# Tuning a minibinder against an ACT domain-containing protein

The starting design is a 69-residue minibinder that rests a helix and part of its sheet against an ACT domain-containing protein from Pseudomonadota. All structures and outcomes here are computed, so real binding may differ.

Target: MPAISNLPTLLAAMAPVLRPGVFVFCEMPELDGPTLAELSPVVVVQEGEAVTVVVSQDVAVAHGLTFGPAMRMISLTVHSALEAVGLTAAFATALAEAGVGANVVAGSRHDHIFVPEHQAEEAMTALKALQARSRG

Starting binder: QERRERISDPNGRLELLVHEDDDDPDSREVILVLRAPRASAERARAVLERAAAVRERRGYTVTAELELN

In silico complex, binder last:
Amino acid sequence: MPAISNLPTLLAAMAPVLRPGVFVFCEMPELDGPTLAELSPVVVVQEGEAVTVVVSQDVAVAHGLTFGPAMRMISLTVHSALEAVGLTAAFATALAEAGVGANVVAGSRHDHIFVPEHQAEEAMTALKALQARSRG
Amino acid sequence: QERRERISDPNGRLELLVHEDDDDPDSREVILVLRAPRASAERARAVLERAAAVRERRGYTVTAELELN
């Protein structure tokens, strides 16, 4: 399906999916090739003085990493163009109004949102409500 | 030395205990004990196997035990 950049279309079609598994953010002083391969992170961010990785909690524990709060990953299944305007603002606002902290990562095809594990159900409800009111 | 790492799970909590002999700098032995609910046994085994493999690659001799409750 081709990428969509029209905001009303994106909101109507965004279809959030709660991914299985629990994820954590880990800060590492550096990340070499062998370690990257072992951890298989879903997100890597080079921040200059450190590297942030997002990995499954099981992997972080097995490897003895220090990590932050348990998170769940929500993916918006609509194929959104990277140049699209307003999608992130819309769903981040909806989550904020529901009291949910959101950690957003844009992929080439889809947006992904990490939310505290204990708020995953509230987050899904808020995103589905946003989608529903955008269809109406 | 004992470190405890906790994992959230729908059926309760997994807890990995790591015991190392810190009094002998030449020691390459580590004991891993993973405590888990019986409903999570498959996930717990996978975590314990990975934890052991990580340490074996680092040159440790690993004793690993799974405790189901």

The site centres on the target helix from Gln57 to His63. The binder's Glu5, Ile7 and Leu16 gather around Val61, while its loop residue Ser8 hydrogen-bonds to Gln57. The binder's first helix runs alongside, with salt bridges from Arg43 to target Asp58 and from Arg57 to target Glu38. Each mutant is compared with the parent, meaning the best design so far.

## 1. S8N

The binder's Ser8 makes a backbone hydrogen bond to target Gln57. With S8N, predicted affinity stays about level, and the parent stands. Asn8 only grazes target Gln57, Ala70 and Glu117, while binder Arg50 gains packing against His63. That hydrogen bond seems dispensable here.

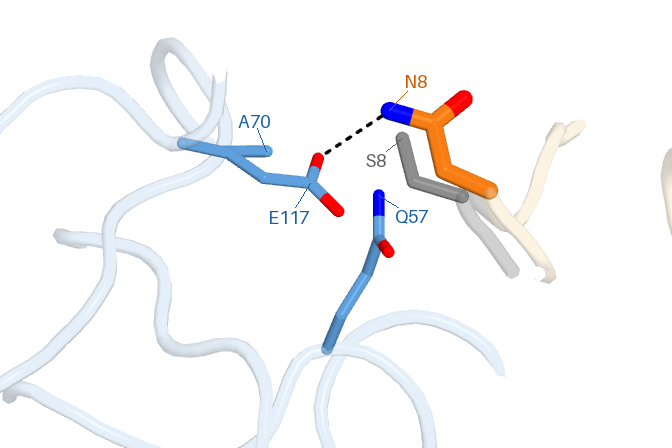
S8N near target Gln57, Ala70 and Glu117, with the old side chain gray, the new one orange and target residues blue. Only one of the repeated predictions is pictured each time, with dashes for its possible hydrogen bonds; the description keeps to bonds found in a majority of the models.

## 2. I7Y and R50Y

The binder's Ile7 leans on target Val61. Its Arg50 hydrogen-bonds to His63 and the Glu38 backbone while lying across Val59 and Ala62. Once both become tyrosine, the binder is predicted to be far weaker. The model cannot place it reliably, and either ring could be responsible.

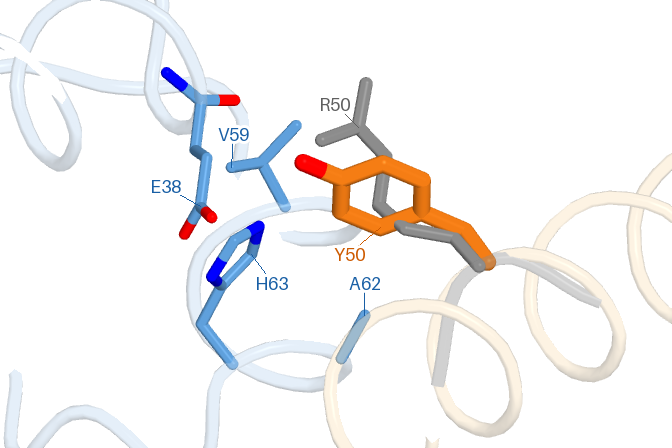
R50Y overlaid on the parent's pose, with target Glu38, Val59, Ala62 and His63.

## 3. R50L

This edit replaces binder Arg50 alone, the side chain spanning target Glu38, Val59, Ala62 and His63. When you put in R50L, predicted affinity falls steeply, and no dependable pose emerges. Leucine offers a nonpolar surface but probably lacks the reach and hydrogen-bond donors this spot needs.

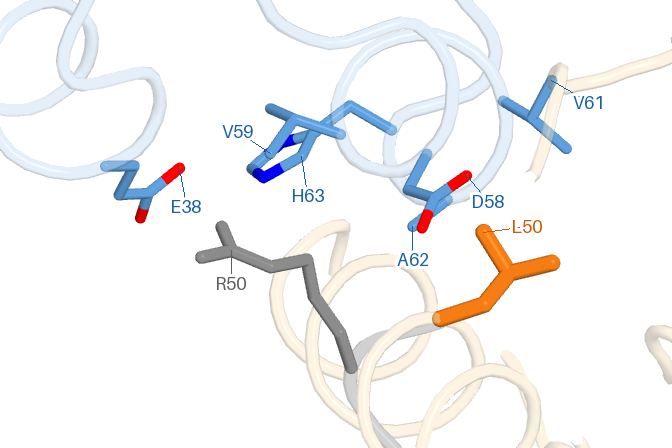
R50L overlaid on the parent's pose, with target Glu38, Asp58, Val59, Val61, Ala62 and His63.

## 4. R50K and R55E

Besides Arg50, this mutant changes binder Arg55, which hydrogen-bonds to the backbone of target Ala62. With these edits, the modelled binder appears to bind far less tightly. Its placement is uncertain. Lysine keeps the charge without arginine's branched donor group, and glutamate cannot donate to a carbonyl, so either could contribute.

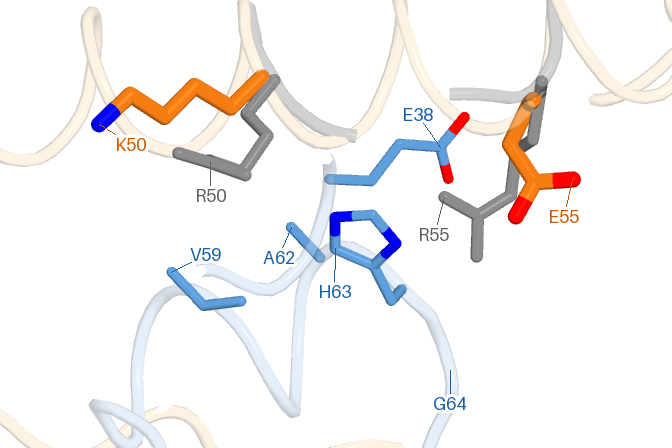
R50K and R55E overlaid on the parent's pose, with target Glu38, Val59, Ala62, His63 and Gly64.

## 5. V33A

Val33, on the binder's third strand, has no consistent contact with the target. In this model, V33A appears to leave the binder better at binding, and it becomes the parent. Ala33 also stays off the interface, though binder Arg50 gains packing against target His63. The same gain accompanied the neutral S8N, so the contacts don't really explain this result.

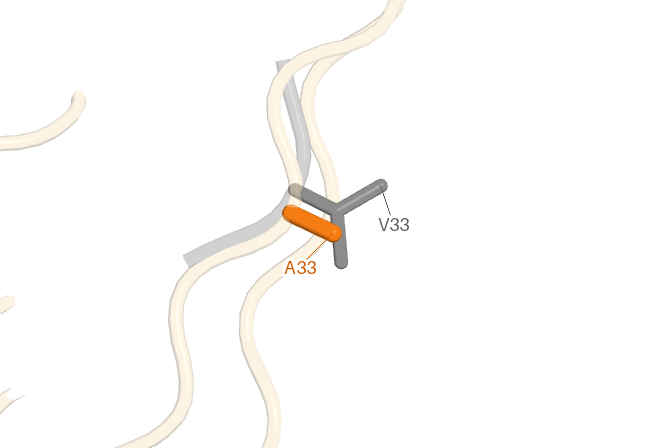
V33A, with no target residue close enough to draw.

## 6. R55S

Binder Arg55 reaches the backbone of target Ala62, near the end of the target helix. With R55S, predicted binding comes out far weaker than the parent's. No convincing complex forms. Serine can donate a hydrogen bond but is probably too short to deliver it here.

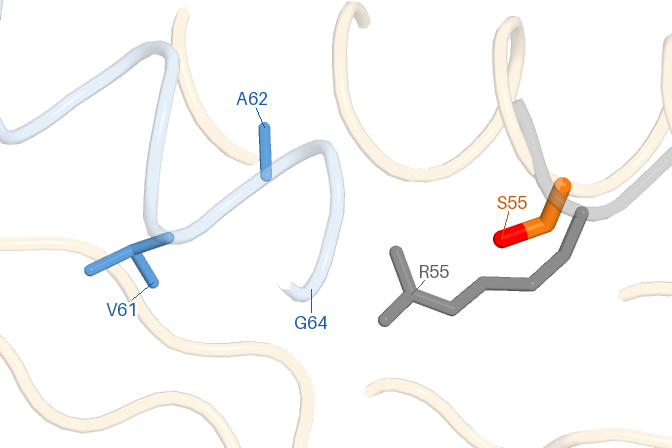
R55S overlaid on the parent's pose, with target Val61, Ala62 and Gly64.

## 7. R43Q and R55I

The binder's Arg43 pairs with target Asp58, and its Arg55 bonds to the Ala62 backbone. For this pair of edits, predicted affinity is greatly diminished. The model finds no trustworthy arrangement. Glutamine removes a charge and isoleucine a donor, but their effects cannot be separated.

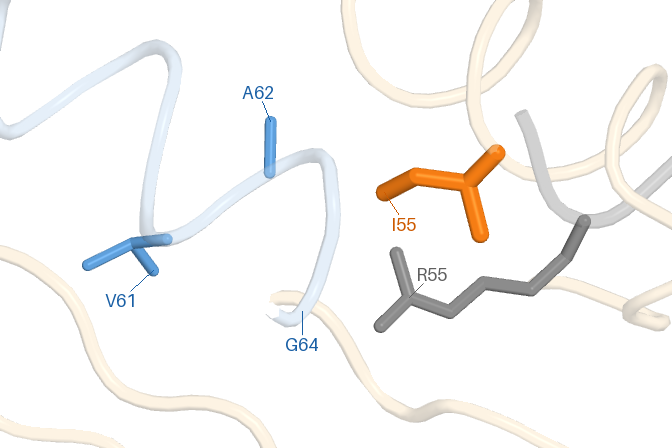
R55I overlaid on the parent's pose, with target Val61, Ala62 and Gly64.

## 8. R6I

Arg6, on the binder's first strand, only brushes target Gln57. Once R6I is introduced, the binder is predicted to be neither tighter nor weaker, and the edit is not kept. Ile6 brushes Gln57 too, and binder Ser8 loses a hydrogen bond to target Glu117 that the current parent makes. Position 6 seems peripheral.

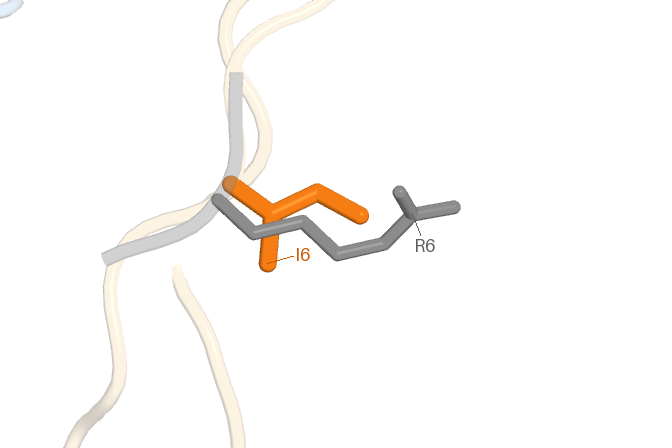
R6I, with no target residue near enough to show.

## 9. S8Y and R43N

Binder Ser8 hydrogen-bonds to target Gln57 and Glu117, while Arg43 holds the Asp58 salt bridge. When you put in S8Y and R43N, predicted affinity drops sharply, leaving no reliable pose. Tyrosine might crowd the loop, or losing the salt bridge might be enough.

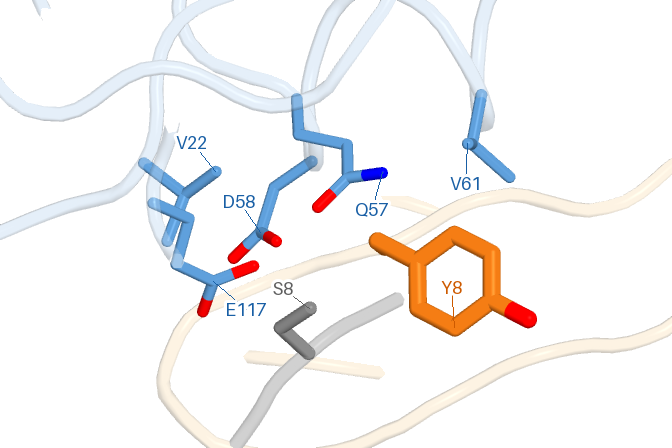
S8Y overlaid on the parent's pose, with target Val22, Gln57, Asp58, Val61 and Glu117.

## 10. I7M and A51V

Binder Ile7 now rests on target Gln57, Asp58 and Val61, and Ala51 sits against Ala62. With I7M and A51V, the modelled binder appears to bind less tightly.

Met7 keeps Gln57 and Val61 but loses Asp58, and Val51 still meets Ala62. Binder Arg3 gains packing and a hydrogen bond at target Gly64, but Leu16 leaves Val61 and Arg50 loses its bonds to Glu38 and His63. The bulkier valine may push the helices apart, though methionine could also be responsible.

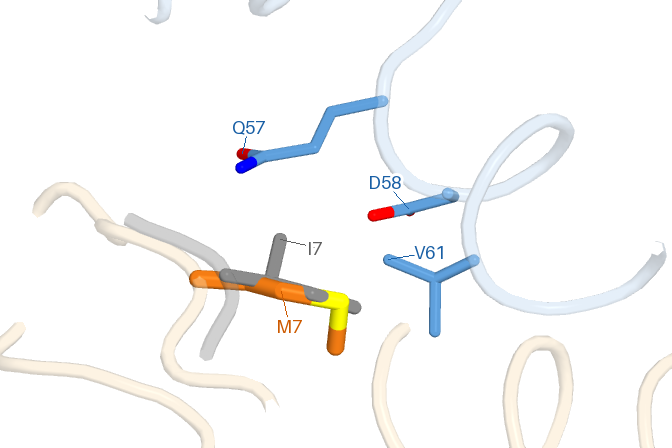
I7M with target Gln57, Asp58 and Val61.

## 11. R43V

This edit changes only Arg43, the binder's partner for target Asp58. In this model, R43V appears to leave the binder far worse at binding. It has no well-defined pose. A short nonpolar side chain cannot pair with aspartate, suggesting that the salt bridge is an anchor.

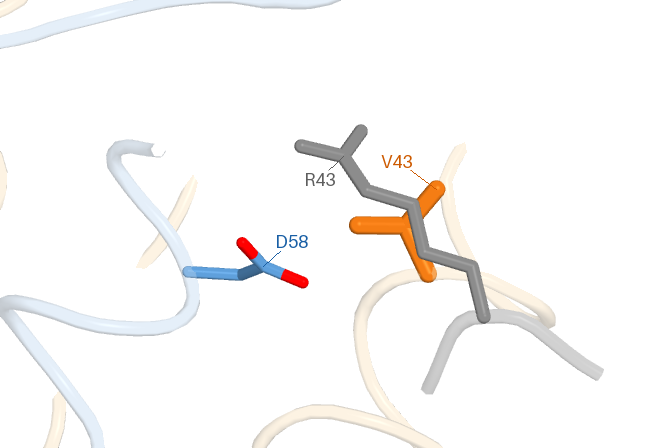
R43V with target Asp58.

## 12. E5F and I7L

Binder Glu5 and Ile7 both touch target Val61, with Ile7 also meeting Gln57 and Asp58. With E5F and I7L, predicted binding comes out stronger, and both edits join V33A in the parent.

Phe5 contacts Val61 and Phe67, while Leu7 keeps isoleucine's partners. Binder Arg3 gains a hydrogen bond to the target's Gly64 backbone, and Arg50 loses its packing against His63. An aromatic ring plausibly suits this nonpolar patch better than a carboxylate, but neither edit is tested alone.

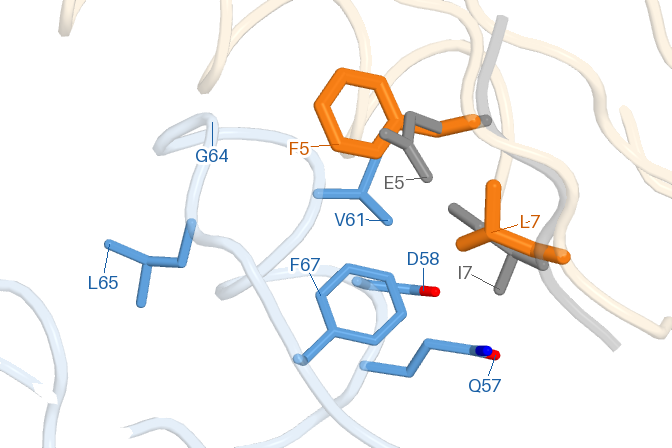
E5F and I7L with target Gln57, Asp58, Val61, Gly64, Leu65 and Phe67.

## 13. R43E

This edit reverses the charge of binder Arg43, opposite target Asp58. Under R43E, predicted affinity is greatly diminished. The model cannot settle on a complex. Like charges probably repel, although the valine result suggests that losing arginine is damaging enough.

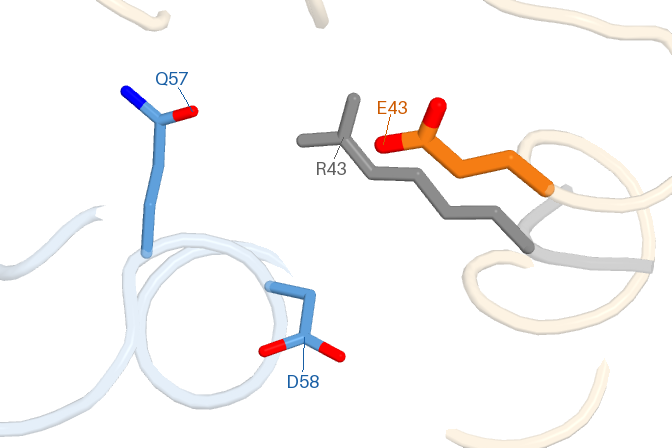
R43E with target Gln57 and Asp58.

## 14. L14G

Leu14, on the binder's second strand, makes no lasting target contact. Once L14G is introduced, the binder is predicted to be tighter, and this mutant becomes the parent.

Gly14 makes no steady contact either. Binder Ser8 gains hydrogen bonds to target Gln57, including a backbone one, while Phe5 loses Phe67 and binder Arg58 loses a bond to the target's His63 backbone. Glycine may let the neighbouring loop settle differently, but that is an inference.

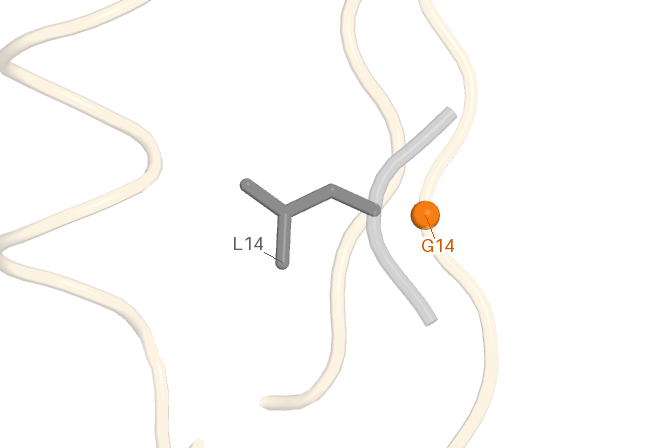
L14G, with no target residue within drawing range.

## 15. R50E and R55L

Binder Arg50 bonds to target His63 and the Glu38 backbone, and Arg55 to the Ala62 backbone. When you put in R50E and R55L, predicted affinity plunges, and no credible pose remains. Both new side chains lack arginine's donors, which fits the earlier losses at these positions without apportioning this one.

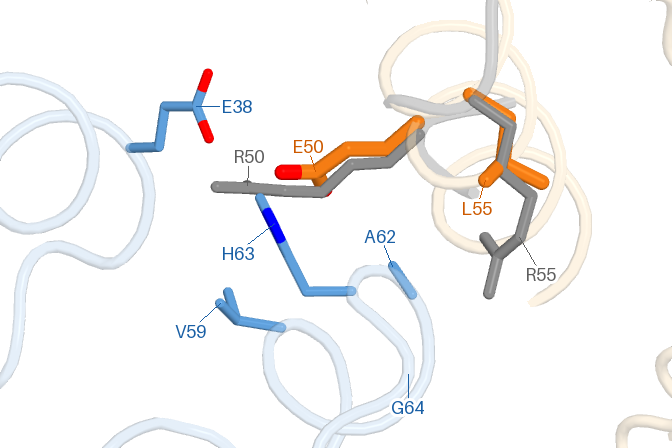
R50E and R55L overlaid on the parent's pose, with target Glu38, Val59, Ala62, His63 and Gly64.

## 16. R6S

Binder Arg6 now skims target Gln57, Val61 and Phe67. With R6S, the modelled binder appears to bind about as tightly, so the parent stays. Ser6 skims the same residues, and binder Arg3 adds a hydrogen bond to target Thr66. Again, this side chain seems to matter little.

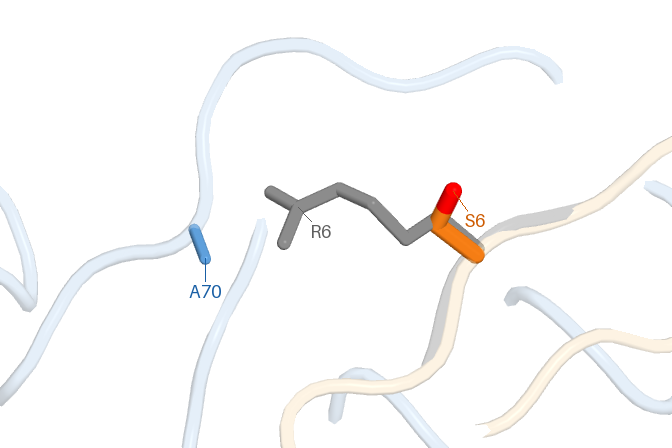
R6S with target Ala70.

## 17. V47Y

Val47, on the binder's first helix, sits against target Asp58. In this model, V47Y appears to leave the binder far worse at binding.

Tyr47 packs against Asp58 and Ala62 and hydrogen-bonds to their backbone, but the whole pose shifts. Binder Phe5 loses target Gly64, Leu7 loses Val61, and Ser8 loses its backbone bond to Gln57. The ring probably gains its contacts by levering the sheet away.

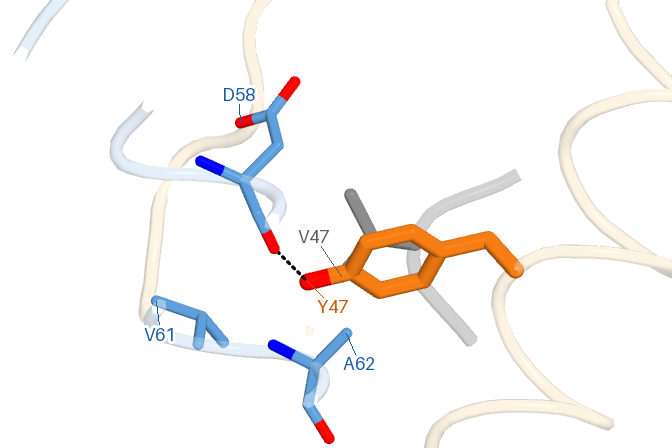
V47Y with target Asp58, Val61 and Ala62.

## What this target wants

The best design carries E5F, I7L, L14G and V33A. It is predicted to bind far better than the start, with a confidently modelled interface.

Final binder: QERRFRLSDPNGRGELLVHEDDDDPDSREVILALRAPRASAERARAVLERAAAVRERRGYTVTAELELN

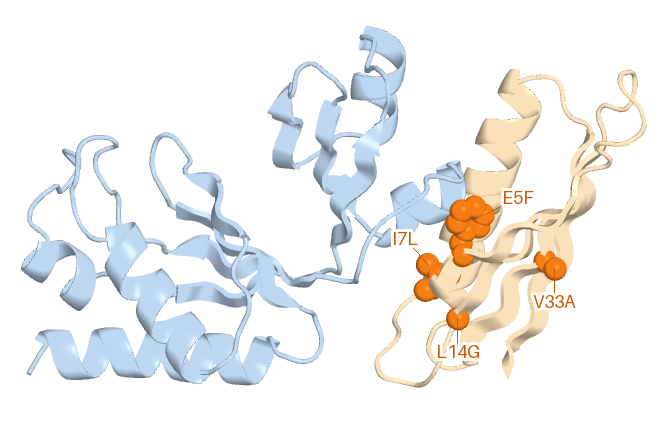
The final complex, with the target pale blue, the binder pale orange and side chains changed from the start as orange spheres.

The predictions favor arginine at three binder positions: 43 for the salt bridge to target Asp58, 50 for reaching His63 and the Glu38 backbone, and 55 for the Ala62 backbone. Every mutant replacing any of them fares far worse. Binder Arg57 also pairs with Glu38, though it is never varied.

Around target Val61, the model favors nonpolar cover from binder Phe5, Leu7 and Leu16, with Ser8 bonding to Gln57 and Glu117 nearby. Position 6 tolerates both substitutions tried, and smaller residues at 14 and 33 seem to help indirectly.

Where the helices meet, the predictions favor compact side chains such as the binder's Val47 and, less certainly, Ala51. Avoid added bulk there, and avoid trading the three anchoring arginines for shorter, nonpolar or acidic residues.